# A nanobody against a Pseudomonadota N-acetyltransferase

An isoleucine on a strand near the N terminus marks this site on the target, an N-acetyltransferase from Pseudomonadota. Beside it runs a helix bearing both charged and amide side chains. The binder is a 119-residue nanobody (VHH), numbered sequentially along its chain rather than by an antibody scheme. All structures and binding outcomes here are computed predictions, not measurements.

Target: MQTEICRLTADEHDAAYRQAAYELLQQNGWAHRISSLEQFTALVNASACNFIALKDGQVIGYIRGITDGLSNGYISMLVVDPAYRKQGVGRDLVQAVINSAPGATWVLRAGHEGSANFFEKLGFEISTMAMERNRNS

Starting nanobody: EVQLVESGGGVVQPGGSLRLSCAASGSNFSDNDMAWYRQAPGKQRELVALIFASGSRLSADSVKGRFTISRVNAKDTVYLQMNSLRPEDTALYYCYMGKIADGKRFQYWGQGTLVTVSS

Here is the predicted structure of the unmutated complex.
């Protein structure tokens, strides 16, 4: 009954959880960013902070944090199973990432409806200093 | 005024068990995330286990399966049940309470309770 927040790795013993997280991402707006489980596994391996939320053995959320553990971090691919939204799962996942590198500046793109307000309640602010270089430039 | 009072530390042999308690006052306990951190001599303070206001839990890999965090909101108290203790668990254990309200972080620390695991 309790939700558990767990690190997710690219190791074989996490393969079932990675498959479930991949499927959750595919079903919830990330399908065009991740074309295969193999690609997702490579992303997990390259990222320092991957967490899943588990309830009764079911993956109900995932978050990806890229960080050096010290100075800087980037949050991507936050997803919560629609059936479990509004129960604090997304907030807990973000907090797990932030607490893994508490001295770092964390950056993200608020990409879907309502997400900016969600992150503002968690202490994020719109940045006047961030710059982006588009992947096709 | 927020206060966190830890108890339950002591000296125990490897393989033994201890239960840490942290009683909180001066804040709405149920709104807060609660955690235990530890710091061994010469080491950085590290998260041991966290229980979110939602009831979700997170444990460090080094203690999974051995330590269990829990909370009783009616008693304003968080617990850490520590089983199968090892010498490397020797540290000063700190209670943490924190929340984010209106975009602002509030966090509080206890003074710590010492756990020593030695033969």
């Amino acid at each position: 009954m309790q939700t558990e927040i767990c690190r997710l790795t690219a190791d074989e013993h996490d393969a079932a959880y990675r498959q479930a997280a991949y499927e959750l991402l595919q079903q919830n707006g990330w399908a065009h960013r991740i074309s295969s489980l193999e690609q997702f596994t490579a992303l997990v391996n390259a990222s320092a902070c991957n967490f899943i939320a588990l309830k009764d053995g079911q993956v109900i959320g995932y978050i990806r944090g890229i960080t050096d553990g010290l100075s800087n971090g980037y949050i991507s691919m936050l997803v919560v199973d629609p059936a479990y939204r509004k129960q604090g799962v997304g907030r807990d996942l973000v907090q797990a990432v932030i607490n893994s590198a508490p001295g770092a500046t964390w950056v993200l793109r608020a990409g879907h409806e309502g997400s900016a307000n969600f992150f503002e309640k968690l202490g994020f602010e719109i940045s006047t200093m961030a710059m982006e270089r588009n992947r096709n430039s | 005024e927020v206060q966190l009072v830890e108890s339950g530390g002591g000296v125990v042999q490897p393989g033994g068990s201890l239960r840490l308690s942290c009683a909180a006052s001066g804040s709405n306990f149920s709104d807060n995330d609660m955690a235990w951190y530890r710091q061994a001599p010469g080491k950085q303070r590290e998260l041991v286990a966290l229980i979110f206001a939602s009831g979700s839990r997170l444990s460090a890999d080094s203690v999974k399966g051995r330590f269990t965090i829990s909370r009783v909101n009616a008693k304003d108290t968080v617990y850490l049940q520590m089983n199968s203790l090892r010498p490397e668990d020797t540290a000063l254990y700190y209670c943490y309470m924190g929340k984010i309200a209106d975009g602002k972080r509030f966090q509080y620390w206890g003074q710590g309770t010492l756990v020593t695991v030695s033969s």

At the start, the nanobody's CDR2 lies along target residues Q2 to I5 and reaches helix residues D92 and A96, while I100 in CDR3 rests on target L122. Each round mutates the parent, the best design so far, and is compared with it.

## Round 1: L58I

With L58I in CDR2, the modelled interface deteriorates. Leucine packs against target I5, F51 and A96, whereas isoleucine keeps I5 and F51 but loses A96. Branching closer to the backbone probably fits this hydrophobic patch less well.

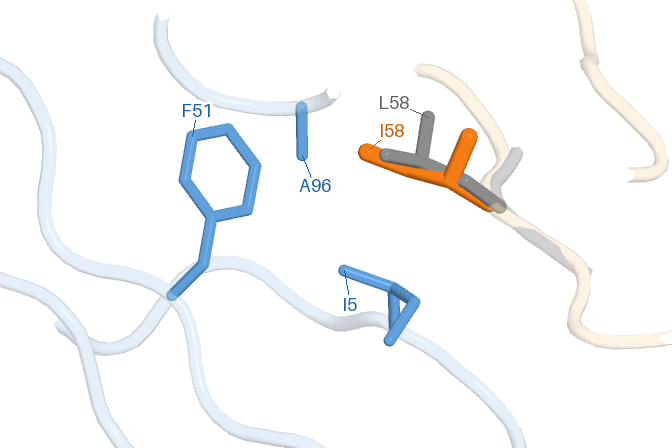
L58I beside target I5, F51 and A96, with the old side chain gray, the new one orange and target residues blue. Each close-up shows one of several predicted models, with close polar atoms joined by dashes; the text counts only contacts that most of the models share.

## Round 2: F52H + I100W

F52H + I100W ranks far lower. In the parent, F52 packs against target I5 and D92, and I100 against target L122; the variant has no reliable binding mode. A smaller, polar ring at 52 or a bulky indole at 100 could each disturb the packing.

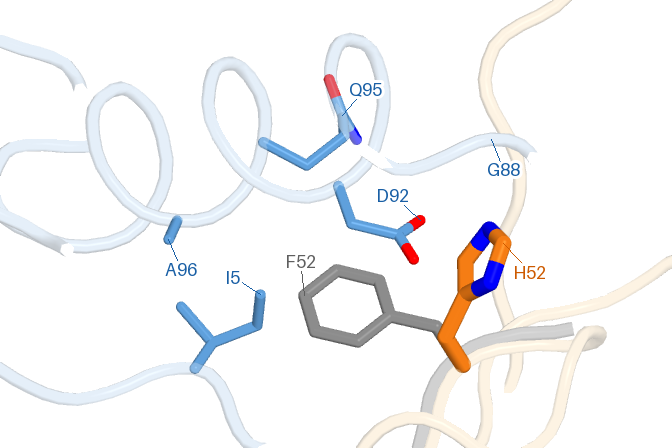
F52H overlaid on the parent's pose, near target I5, D92, Q95 and A96.

## Round 3: S54H + G103Q

S54H + G103Q is predicted to be strongly deleterious, and the nanobody cannot be placed with confidence. S54 in CDR2 hydrogen-bonds to target D92 in the parent, while G103 in CDR3 only grazes target E120, K121 and G123. Histidine may be too large to replace the serine hydroxyl, though its effect is not isolated.

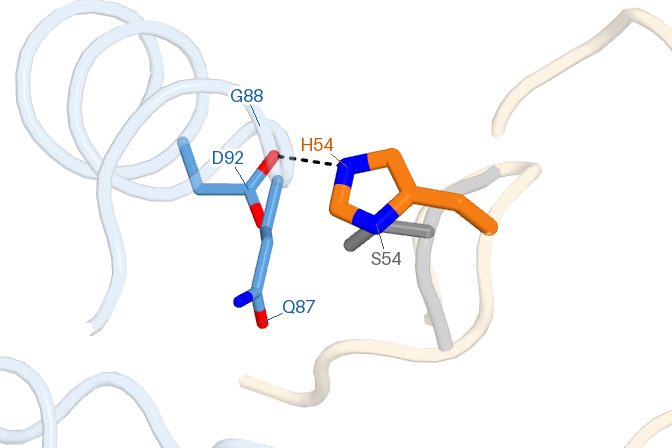
S54H near target Q87, G88 and D92.

## Round 4: S56G + R57L

S56G + R57L gives a much poorer predicted binder. Glycine gives up the serine's hydrogen bond to target D92 and most of its contact with T3. Leucine keeps the arginine's backbone pairing with target I5 and its packing on Q2, but loses the pairing with T3 and the salt bridge to E4. New hydrogen bonds, from binder G55 to target Q2 and binder Y96 to target N99, apparently cannot compensate.

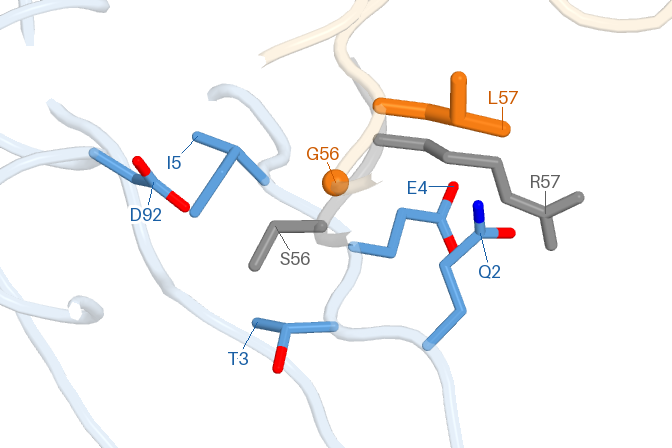
S56G + R57L with target Q2 to I5 and D92.

## Round 5: F52D + I100K

The modelled interface deteriorates sharply with F52D + I100K. No dependable pose remains. Both mutations put a charge where a hydrophobic side chain packed, on target I5 and L122 respectively, and an aspartate at 52 might also repel target D92.

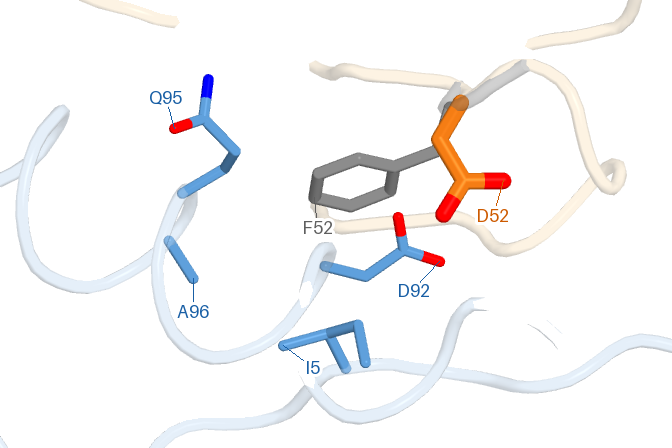
F52D superimposed on the parent's pose, with target I5, D92, Q95 and A96.

## Round 6: R57L + L58G

R57L + L58G is expected to be a weaker binder. L57 retains backbone pairing with target T3 and I5 but has no salt bridge to E4, and binder G55 gains a backbone hydrogen bond to target Q2. G58 only brushes target I5 and leaves F51 and A96 uncovered. That lost packing is a plausible cost, in line with round 1, although R57L may contribute.

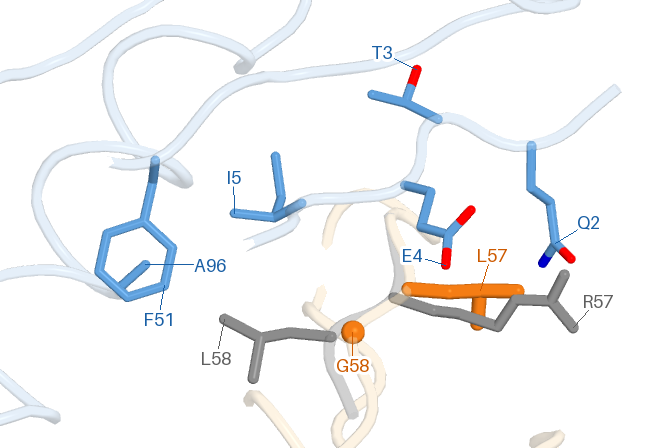
R57L + L58G with target Q2 to I5, F51 and A96.

## Round 7: F52R

F52R ranks far below the parent. This mutation alone leaves the complex without a trustworthy pose. Arginine could in principle pair with target D92, but a flexible, charged chain seems a poor substitute for a ring lying against target I5.

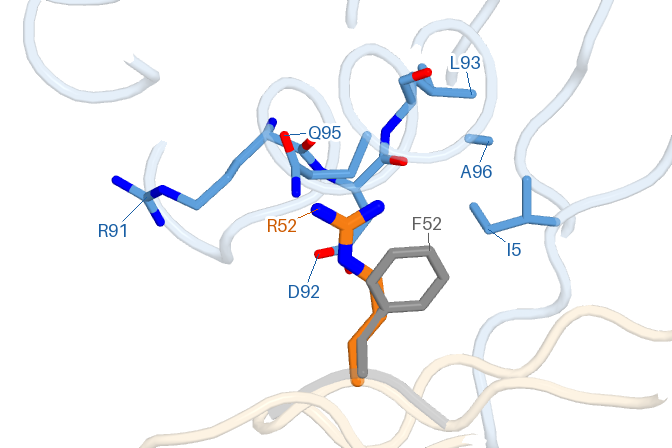
F52R laid onto the parent's pose, among target I5, R91, D92, Q95 and A96.

## Round 8: L58N + G103N

L58N + G103N is a far poorer predicted binder, with no convincing placement on the target. Asparagine is close to leucine in size but would bring a polar amide to target I5, F51 and A96. That mismatch is a likely cause, though losing the flexible glycine near target E120 and K121 may also matter.

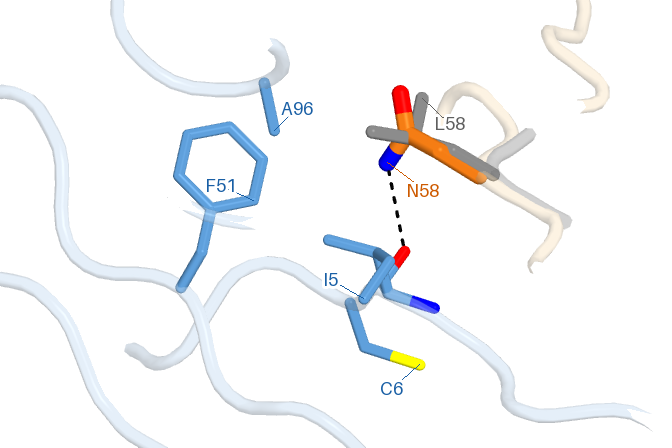
L58N near target I5, C6, F51 and A96.

## Round 9: G55H + S56Y

For G55H + S56Y, the prediction is strongly deleterious. In the parent, G55 skims target Q2 and T3, and S56 packs on T3 and hydrogen-bonds to D92. The variant's pose is uncertain, perhaps because adjacent rings crowd this CDR2 turn against the target strand.

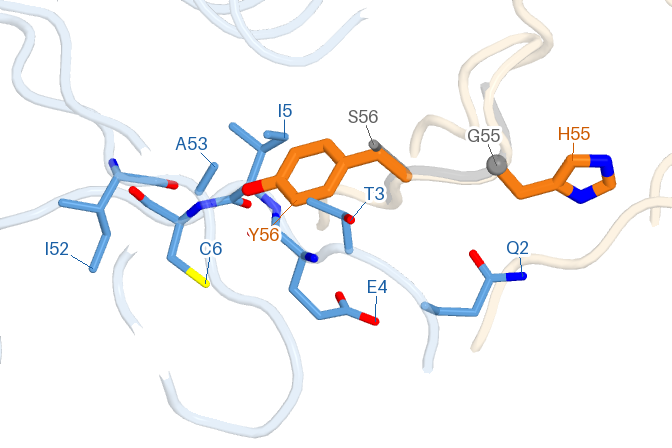
G55H + S56Y overlaid on the parent's pose, beside target Q2 to C6.

## Round 10: D33N + R57K

With D33N + R57K, the modelled interface improves, and this design becomes the parent. In CDR1, N33 hydrogen-bonds to target Q95, which the aspartate only grazed. K57 keeps just the backbone pairing with target I5, giving up the arginine's contacts with Q2, T3 and E4, and binder S56 stops packing on T3.

In the framework, Y37 gains a hydrogen bond to target N99 and packing on P102, and Q44 meets target L70. The gain may reflect this broader contact, but neither mutation can be credited alone.

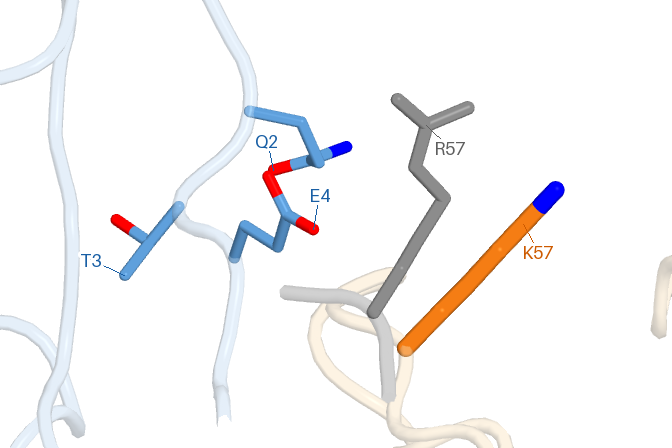
R57K beside target Q2, T3 and E4.

## Round 11: S56T + K104A

S56T + K104A ranks lower. Threonine keeps the serine's hydrogen bond to the target T3 backbone, adds one to D92, and packs on T3, E4 and I5. Alanine drops the lysine's faint contact with target E125, while binder R105 trades its hydrogen bond to target N99 for packing on L122 and G123. These mostly added contacts do not explain the decline.

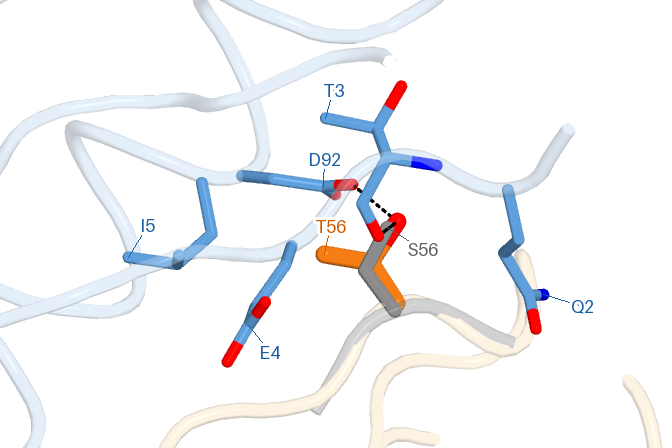
S56T with target Q2 to I5 and D92.

## Round 12: G103F

G103F is predicted to be neutral, so the parent stays. Phenylalanine packs on target E120 and K121, where glycine made only glancing contact, and binder R105 loses its hydrogen bond to target N99. There appears to be room for a ring here, but little reward among these charged side chains.

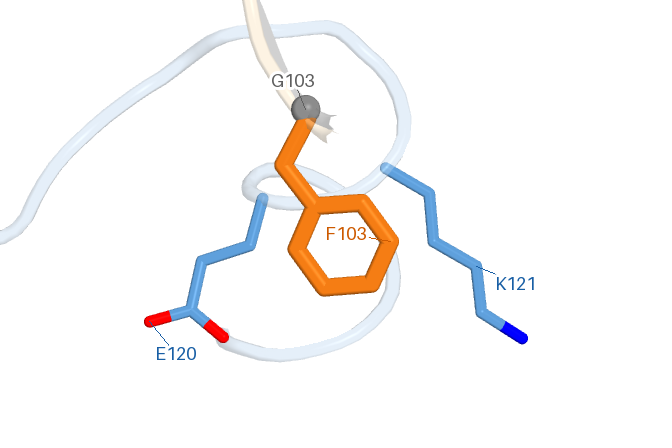
G103F against target E120 and K121.

## Round 13: F52Q

F52Q is expected to be a much weaker binder. The parent's phenylalanine packs against target I5, D92, Q95 and A96, spanning strand and helix; with glutamine, no credible pose is found. Since an uncharged replacement fares as poorly as arginine, the missing hydrophobic ring is the likelier cause than charge.

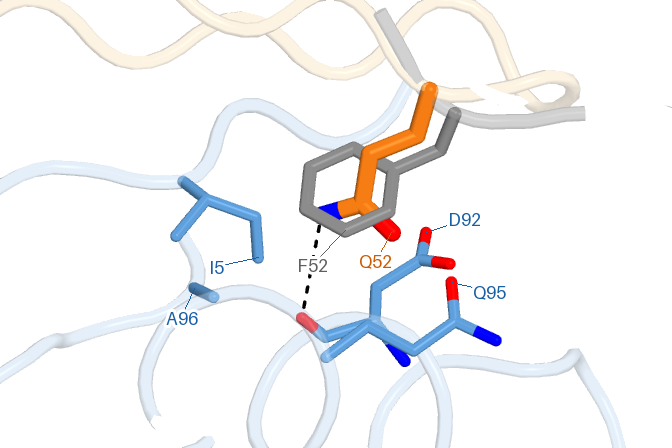
F52Q among target I5, D92, Q95 and A96.

## Round 14: G55N

G55N ranks level with the parent and is not kept. A light touch on target Q2 becomes a backbone hydrogen bond, while binder R105 again loses its bond to target N99. Position 55 evidently need not be glycine.

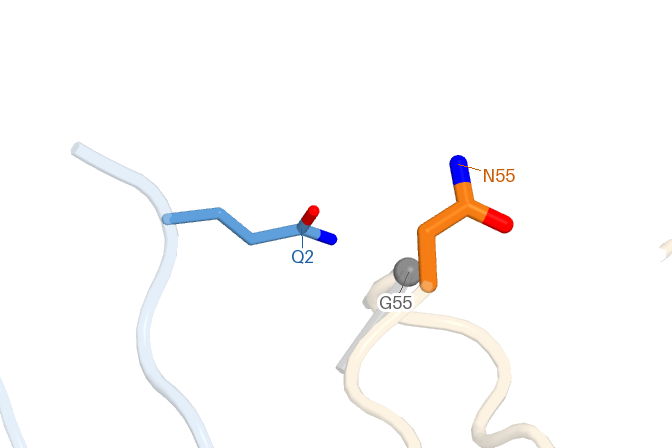
G55N next to target Q2.

## Round 15: Y96F + R105V

Y96F + R105V leaves the modelled interface about as good as before, and the parent is retained. Both CDR3 positions lose hydrogen bonds to target N99, and binder L47 no longer packs on it. F96 scarcely reaches N99, and V105 rests on target G123 where arginine packed on I98. These bonds to N99 therefore look dispensable.

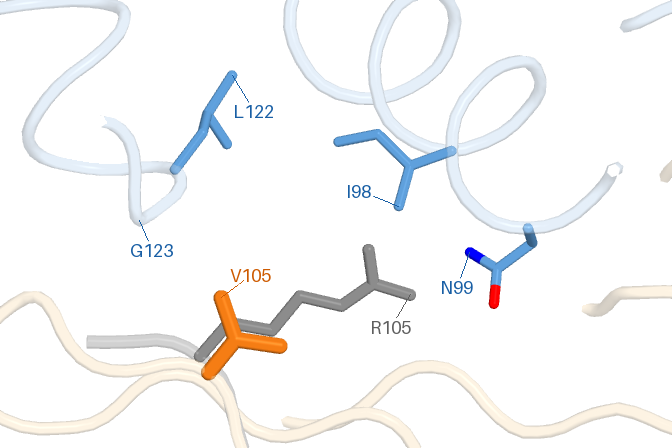
R105V near target I98, N99, L122 and G123.

## Round 16: S59T

S59T is predicted to be beneficial and is carried forward. Serine at this CDR2 position has no stable target contact, and threonine only brushes target I5, but framework K64 gains a salt bridge to target E4. The effect is probably indirect: a β-branched residue may steady the nanobody strand leading toward K64.

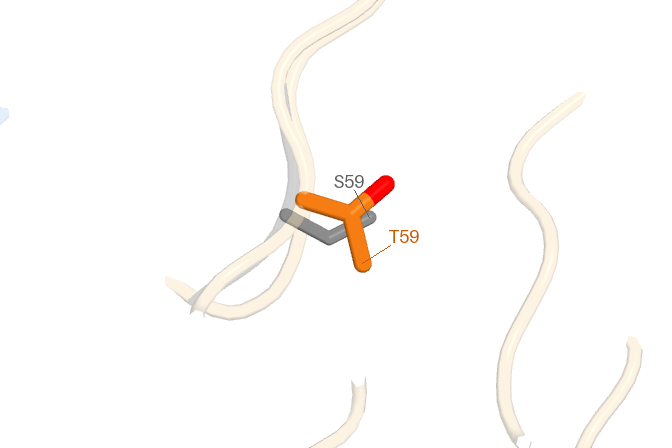
S59T, with no target residue close enough to be drawn.

## Round 17: G98D

G98D yields a poorer predicted binder. Glycine at this CDR3 position makes no lasting target contact. Aspartate hydrogen-bonds to target N99, but binder L50 loses its packing on that residue. The new bond may not repay the cost of partly burying a carboxylate.

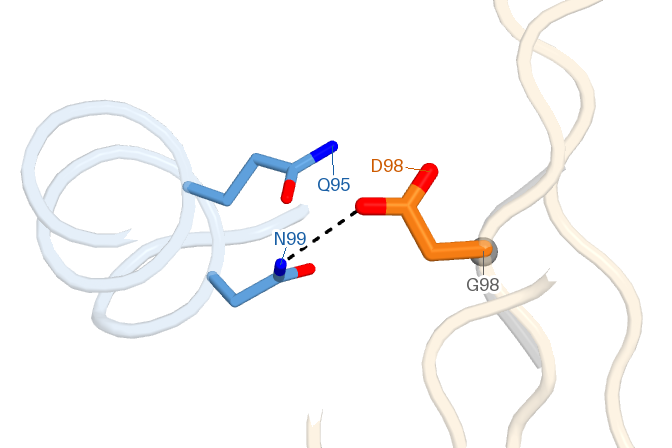
G98D near target Q95 and N99.

## Round 18: N33D + G98D

N33D + G98D ranks higher and becomes the new parent. The restored D33 keeps the hydrogen bond to target Q95 and adds a salt bridge to R91, while D98 hydrogen-bonds to target Q95 as well as N99. Binder L50 loses its packing on target N99, and binder Y37 loses a hydrogen bond to it, though one to its backbone is present.

Only N33D separates this design from round 17, so it turns the outcome, plausibly through the salt bridge and a better-satisfied D98. Whether D98 helps is unresolved, because N33D is not tested alone.

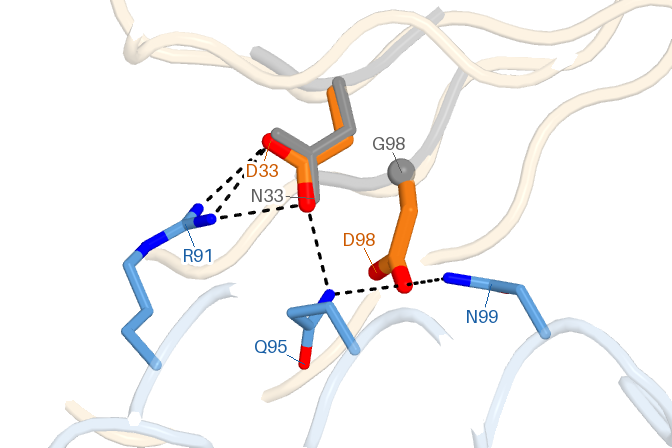
N33D + G98D with target R91, Q95 and N99.

## What the target wants

The best design overall is that of round 18, which differs from the start by R57K + S59T + G98D. It ranks far above the starting nanobody and has a confidently predicted interface.

Final nanobody: EVQLVESGGGVVQPGGSLRLSCAASGSNFSDNDMAWYRQAPGKQRELVALIFASGSKLTADSVKGRFTISRVNAKDTVYLQMNSLRPEDTALYYCYMDKIADGKRFQYWGQGTLVTVSS

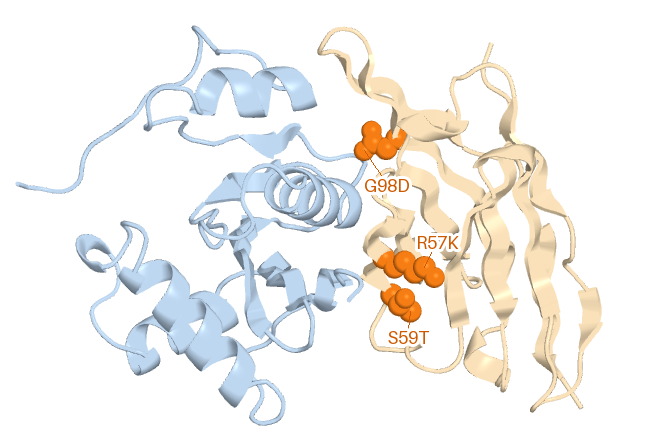
The final complex, with the target pale blue, the binder pale orange and side chains that differ from the start as orange spheres.

The predictions favor a hydrophobic core in CDR2: phenylalanine at 52 across target I5 and the helix, and leucine at 58 on target I5, F51 and A96. Around it, they favor small serines at 54 and 56, bonding to target D92 and the T3 backbone. K57 pairs with target I5 through its backbone, and threonine at 59 accompanies a salt bridge from binder K64 to target E4.

Along the helix, they favor polar partners, with binder D33 meeting target R91 and Q95, and binder D98 meeting Q95 and N99. Binder Y37, Y96 and W109 cover target P102, and I100 rests on target L122. Binder positions 55, 96, 103 and 105 tolerate the neutral substitutions seen here.

The predictions argue against polar or charged residues at 52, reshaping or removing the leucine at 58, and aspartate at 98 while 33 is asparagine. Rings at 54 to 56 and bulk or charge at 100 also look risky, although that evidence comes only from paired mutations.